The target is the bacterial thiamine biosynthesis protein ThiS.

Target sequence: MSKIKIILNGEEKEVNEKSTVKEILGILKLKSPMLVVEKNLEIVQKDQYENCYLQDGDKIEVVSFFGGG

Starting nanobody, numbered sequentially along the chain: QVQLVESGGGLVQAGDSLRLSCAASGRTDDIGFIAWFRQAPGKEREFVAAIRLRSGMTYYADSVRGRFTISKDNAKNTVNLRMNSLKSEDTAIYYCAAYEYGKGLSAIDADSYTYWGQGTQVTVSS

All structures and outcomes here are computed, not measured, with each effect coming from a comparison of predicted complexes.

## Round 1: A107→G, I108→A

Both edits shorten side chains in the binder's CDR3. The starting design cannot be placed reliably on the target, so its contacts are unknown. The substitutions are predicted to be about neutral for affinity and are not kept. The placement stays uncertain.

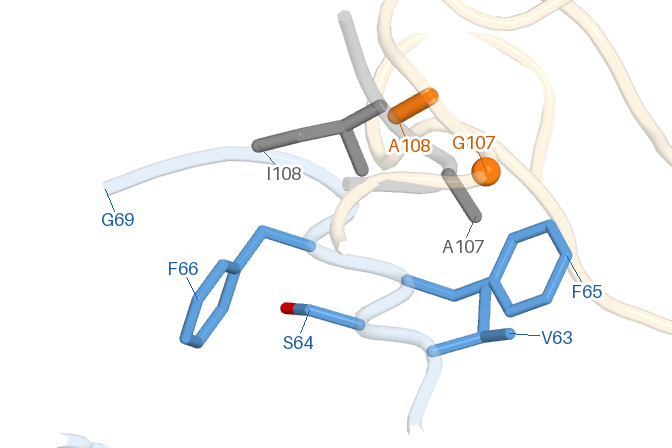
A107→G and I108→A near target V63, S64, F65 and F66, with old side chains gray, new ones orange and target residues blue. Only one of the repeated predictions is pictured each time, with dashes for its possible hydrogen bonds; the text goes by what most predictions agree on, which may be fewer bonds.

## Round 2: F33→V, A50→W

CDR1 loses an aromatic ring and CDR2 gains one, at positions with no known contacts. According to the prediction, the pair makes the binder worse at holding the target. There is no dependable structure to explain why, and the start remains the running best.

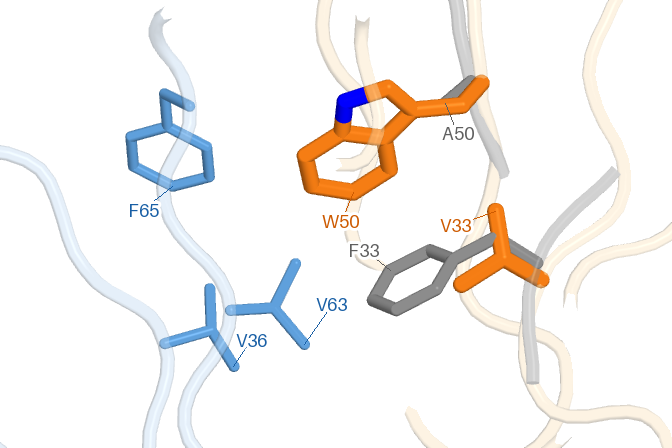
F33→V and A50→W beside target V36, V63 and F65.

## Round 3: G102→Q, I108→L

In CDR3, whose contacts are still unknown, a glycine gains a polar side chain and an isoleucine becomes its isomer. When these edits are applied, contact with the target should weaken. The model is too uncertain to suggest a cause, and both are dropped.

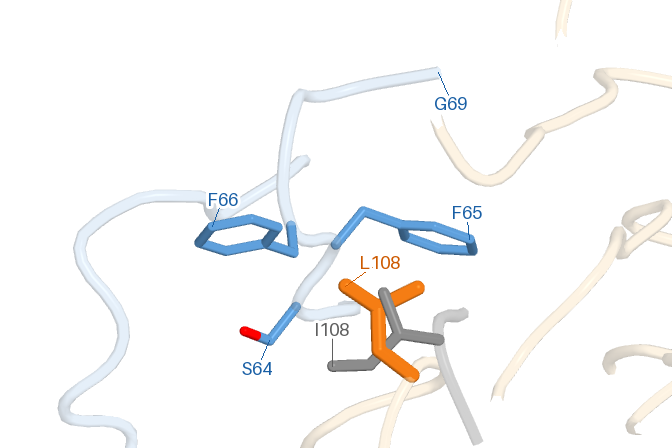
I108→L near target S64, F65 and F66.

## Round 4: G102→F, A107→G

CDR3 gains a ring and loses a methyl group, and neither old residue has an established partner. The substitutions enhance predicted affinity, giving a new running best.

The binder now has a credible placement. Its F102 lies against target L41, K59 and E61, with a backbone hydrogen bond to E61, and its G107 bonds backbone to backbone with target S64. Glycine may let the loop reach that strand, but A107→G brings no net gain alongside I108→A in round 1, so neither edit earns sole credit.

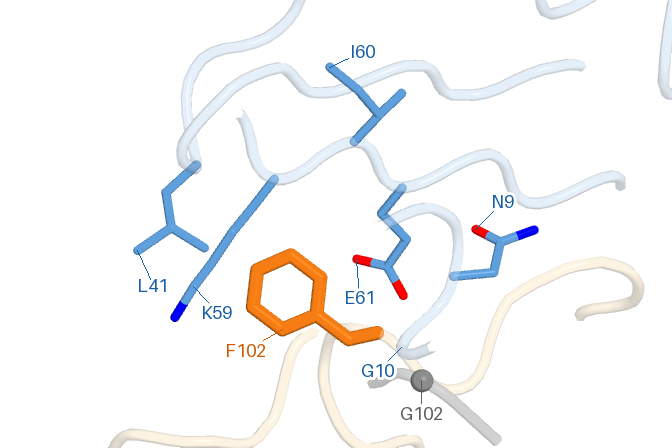
G102→F among target N9, G10, L41, K59 and E61.

## Round 5: F33→L, G104→P

Binder F33 rests on target V36, V63 and F65, while binder G104 grazes target N9 and E61 through V63. According to the prediction, these edits make the binder far worse at holding the target, and they are discarded.

The variant has no reliable placement. Leucine may cover the hydrophobic patch less well, or proline may force an unsuitable bend on CDR3.

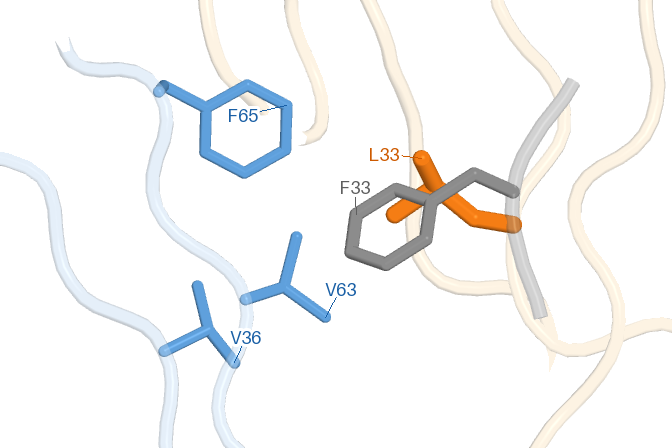
F33→L beside target V36, V63 and F65.

## Round 6: F33→I, R54→L, F102→W, L105→V

Binder F33 covers target V36, V63 and F65, and binder F102 meets target L41, K59 and E61. Binder R54 and L105 hydrogen-bond to the target backbone at L41 and S64, respectively. With all four edits applied, contact with the target should weaken, so none is kept.

The new contacts cannot be assigned. Leucine lacks arginine's side-chain donors and position 33 again loses its ring, but any of the edits could be responsible.

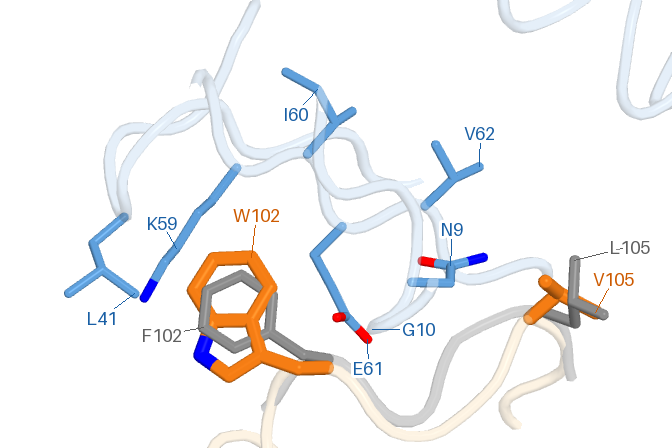
F102→W and L105→V near target N9, L41, K59, E61 and V62.

## Round 7: G32→M, Y101→R

G32 in CDR1 has no steady partner, and Y101 in CDR3 leans on target L41. The substitutions are roughly neutral for predicted affinity, and the running best stands.

Binder M32 reaches target E38, E61 and V63, while binder R101 keeps target L41 and forms salt bridges with both glutamates. Binder F102 trades target L41 and K59 for N9 and G10. That rearrangement, or the cost of stripping water from charged groups, may cancel the gains.

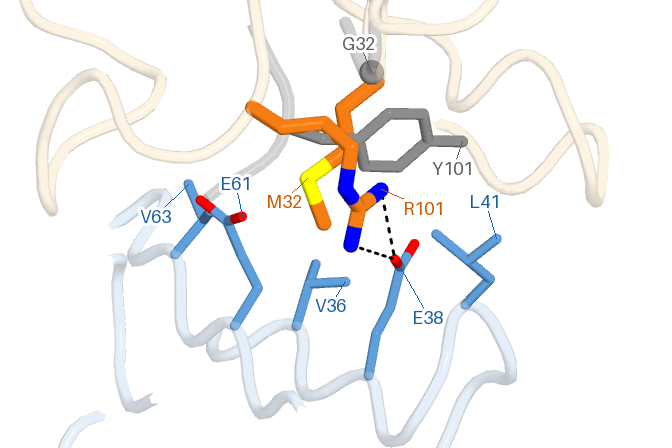
G32→M and Y101→R with target E38, L41, E61 and V63.

## Round 8: R52→W, Y101→M, G107→K, Y113→F

R52 in CDR2 forms a salt bridge with target E38. In CDR3, Y101 touches target L41, G107 bonds to target S64, and Y113 brushes target F65. According to the prediction, this set makes the binder worse at holding the target, and it is dropped.

The placement becomes uncertain. Lysine may crowd the backbone pairing at binder position 107, though nothing separates its effect from the others.

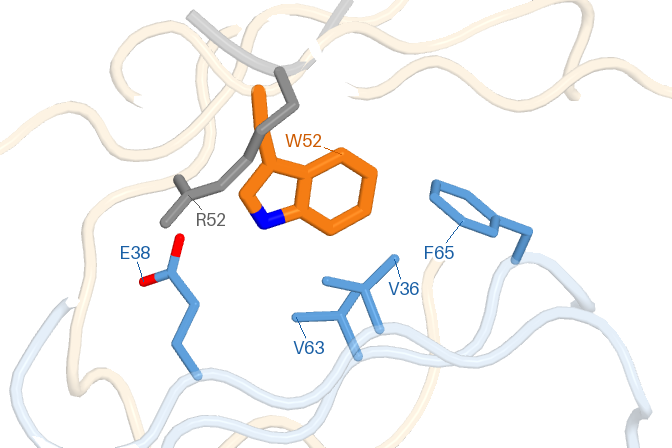
R52→W beside target V36, E38, V63 and F65.

## Round 9: M57→K, Y101→R, G104→A, G107→F

M57 in CDR2 just reaches target I43, and binder Y101 meets target L41. Binder G104 skims the target strand around V62, and binder G107 bonds to it at S64. When these edits are applied, contact with the target should weaken sharply. None is kept.

No trustworthy complex emerges. Replacing both glycines may deny CDR3 the room or flexibility to follow the strand.

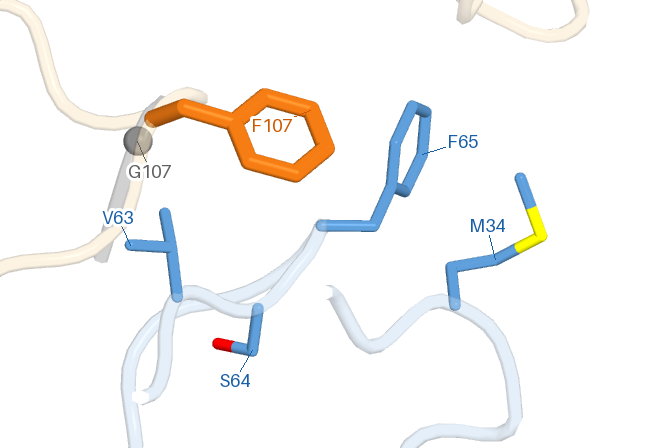
G107→F near target M34, V63, S64 and F65.

## Round 10: Y101→L, G107→A

Binder Y101 sits against target L41, and binder G107 pairs with the backbone of target S64. The substitutions reduce predicted affinity and are set aside.

The new contacts are unresolved. The cost could come from losing the tyrosine ring, from adding a methyl group close to the target strand, or from both.

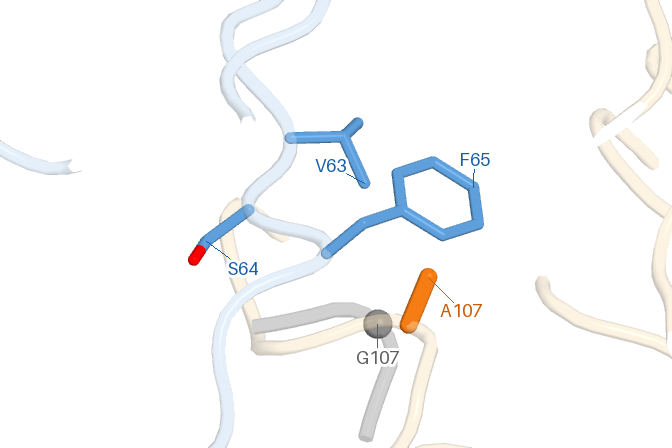
G107→A beside target V63, S64 and F65.

## Round 11: G104→L, S106→N

Both CDR3 residues make only light contact, G104 with target N9 and E61 through V63, and S106 with target V63 and S64. According to the prediction, the edits leave the binder worse at holding the target, so neither stays.

The variant cannot be placed with confidence. Lightly touching residues may still need to be small where two backbones run close together.

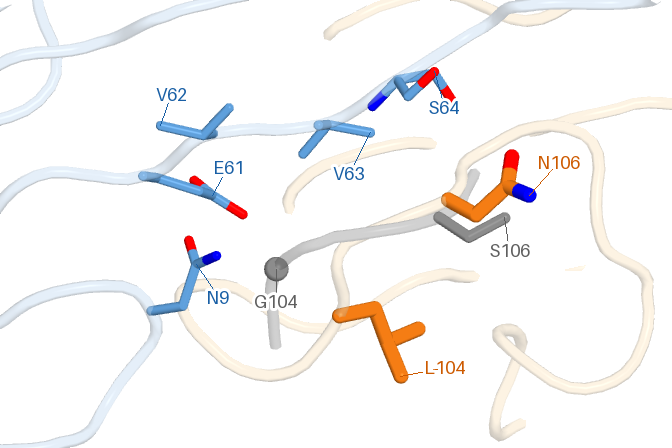
G104→L and S106→N along target N9 and E61 through S64.

## Round 12: R52→Y, F102→G

Binder R52 pairs its charge with target E38, and binder F102 lies on target L41, K59 and E61. When these edits are applied, contact with the target should strengthen. This becomes the running best, with position 102 back at its original glycine.

Binder Y52 lies against target V36, E38 and F65, although binder F33 loses target V36. Binder G102 keeps the backbone bond to target E61, so the ring appears dispensable here. Binder Y101 now touches target E38 and E61 and hydrogen-bonds to E38. Tyrosines plausibly suit this mixed acidic and hydrophobic surface.

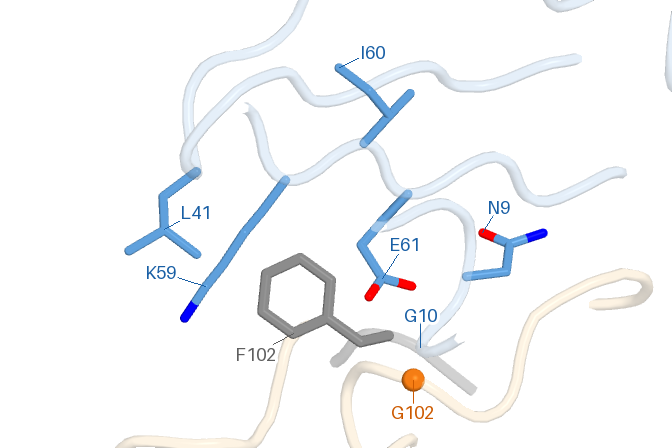
F102→G among target N9, G10, L41, K59 and E61.

## Round 13: S55→I, I108→L

S55 in CDR2 touches target I43, and I108 in CDR3 rests on target F65, F66 and G67. The substitutions greatly reduce predicted affinity and are discarded.

No dependable placement remains. Isoleucine may be too bulky at binder position 55. I108→L also accompanies the loss in round 3, which casts suspicion on it without isolating it.

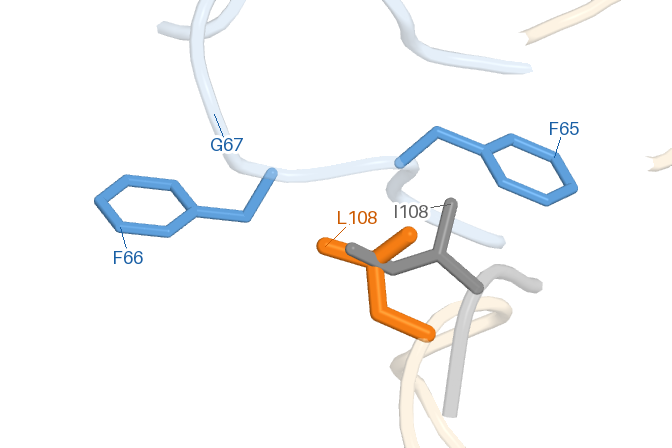
I108→L beside target F65, F66 and G67.

## Round 14: Y101→F, L105→G

Binder Y101 contacts target E38, L41 and E61 and hydrogen-bonds to E38, while binder L105 pairs with the backbone of target S64. According to the prediction, these edits make the binder much worse at holding the target. Both are dropped.

The resulting complex is uncertain. Phenylalanine has no hydroxyl to offer the glutamate, and glycine may loosen the paired backbone.

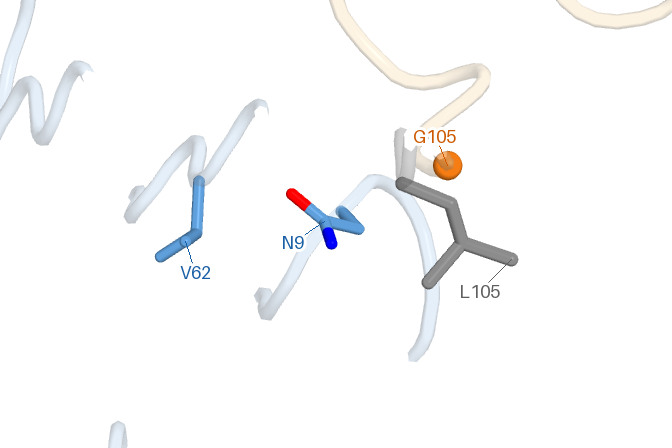
L105→G near target N9 and V62.

## Round 15: D30→N, G32→M, L105→I, I108→N

D30 and G32 in CDR1 lack steady contacts. Binder L105 bonds to target S64, and binder I108 lies on target F65 through G67. When these edits are applied, contact with the target should strengthen greatly, and all four enter the running best.

Binder I105 reaches target L28 and L30 and adds backbone bonding to target S64. Binder N108 touches target F66 and hydrogen-bonds to its backbone. Binder M32 covers target E38, E61 and V63, while binder N30 stays unengaged. Nearby, binder Y52 gains a hydrogen bond to target E38 and trades target F65 for I43, and binder F33 regains target V36.

Beta-branched isoleucine may steady the extended backbone while filling a hydrophobic site. Credit cannot be divided, however, and binder M32 makes the same contacts in round 7 without a net gain.

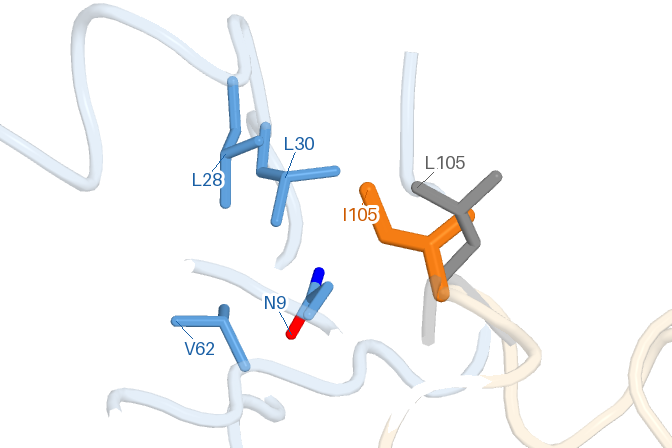
L105→I among target N9, L28, L30 and V62.

## Round 16: Y99→R, I105→V, S106→I, G107→S

In CDR3, Y99 rests on target V63 and I105 on target L28 and L30. Binder S106 grazes target V63 and S64, and binder G107 bonds to the latter. The substitutions sharply reduce predicted affinity and are not kept.

Binder R99 only brushes target E61 and V63, and binder V105 touches target L30 and V63 but misses L28. Binder I106 and S107 meet target F66 and F65, respectively. Backbone pairing with target S64 survives, so poorer hydrophobic packing at binder positions 99 and 105 is a plausible cause.

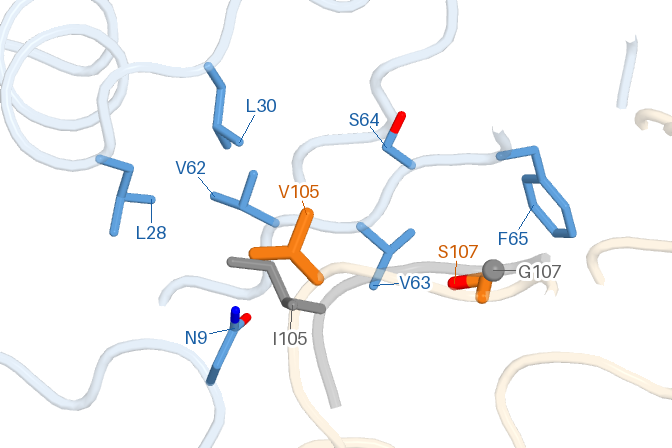
I105→V and G107→S with target L28, L30, V63, S64 and F65.

## Round 17: Y59→L, S106→A, G107→A, N108→F

Y59 in CDR2 lies against target M34 and F65. Binder S106 skims target V63 and S64, while binder G107 and N108 bond to target S64 and F66, respectively. According to the prediction, the edits make the binder about as good as before at holding the target, so the running best stands.

Binder L59 adds target V36, and binder A107 keeps its bond while touching target V63 and F65. Binder F108 spans target S64 through G67, bonding to the backbone of S64 instead of F66. Losses elsewhere may offset this: binder F33 leaves target V36 and V63, and binder Y52 loses its bond to target E38.

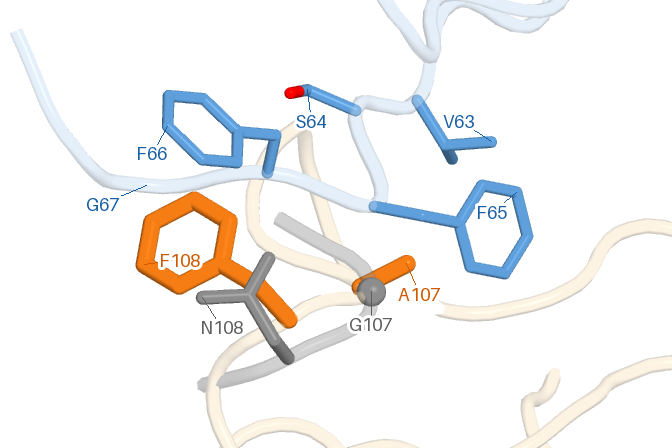
G107→A and N108→F along target V63 through G67.

## Round 18: Y59→V, G107→W

Binder Y59 contacts target M34 and F65, and binder G107 pairs with target S64. When these edits are applied, contact with the target should weaken greatly. Neither is kept.

Both new residues touch target F65, but their predecessors' contacts with target M34 and S64 are gone. The binder shifts, and its M32 loses target E38 and V63. Tryptophan probably cannot fit where the backbones meet, though the smaller valine may contribute.

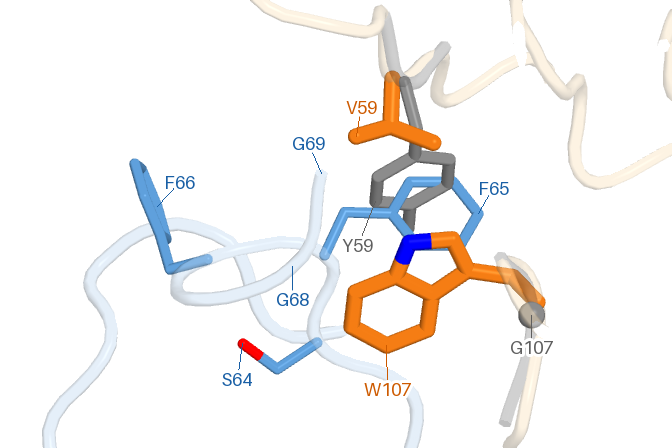
Y59→V and G107→W near target S64, F65 and F66, with the old binder laid onto the new pose.

## What this target wants from a binder

The overall best is the round 15 design, carrying D30→N, G32→M, R52→Y, L105→I, A107→G and I108→N. Its interface is modelled with confidence, and it is predicted to bind far better than the start.

Final sequence: QVQLVESGGGLVQAGDSLRLSCAASGRTDNIMFIAWFRQAPGKEREFVAAIYLRSGMTYYADSVRGRFTISKDNAKNTVNLRMNSLKSEDTAIYYCAAYEYGKGISGNDADSYTYWGQGTQVTVSS

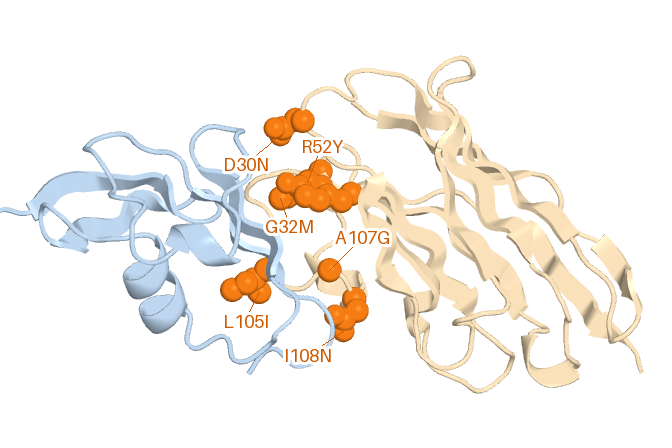
The final complex, with the target pale blue, the binder pale orange and side chains that differ from the start as orange spheres.

The predictions favor a CDR3 whose backbone follows the target strand, with binder G102 bonding to target E61 and binder I105 and G107 to target S64. They favor isoleucine at binder position 105 to reach target L28 and L30, and a very small residue at 107, where alanine is tolerated in one combination. At binder position 108, asparagine offers a bond to target F66, though phenylalanine also appears in a neutral variant.

The hydrophobic surface of target M34, V36, V63 and F65 is best met, in these models, by aromatic residues: binder F33, Y52, Y59 and Y99, helped by framework F47 and the small A50. Around target E38, the predictions favor hydrogen bonds from binder Y52 and Y101, a salt bridge from binder R54 and packing from binder M32.

They disfavor bulk at binder position 107, replacing G104, shortening the side chain at 105, removing the ring at 33 and placing leucine at 108. Each of these preferences is inferred from edits made in combination. Extra salt bridges or packing do not by themselves ensure better predicted binding, particularly when existing contacts are lost in exchange.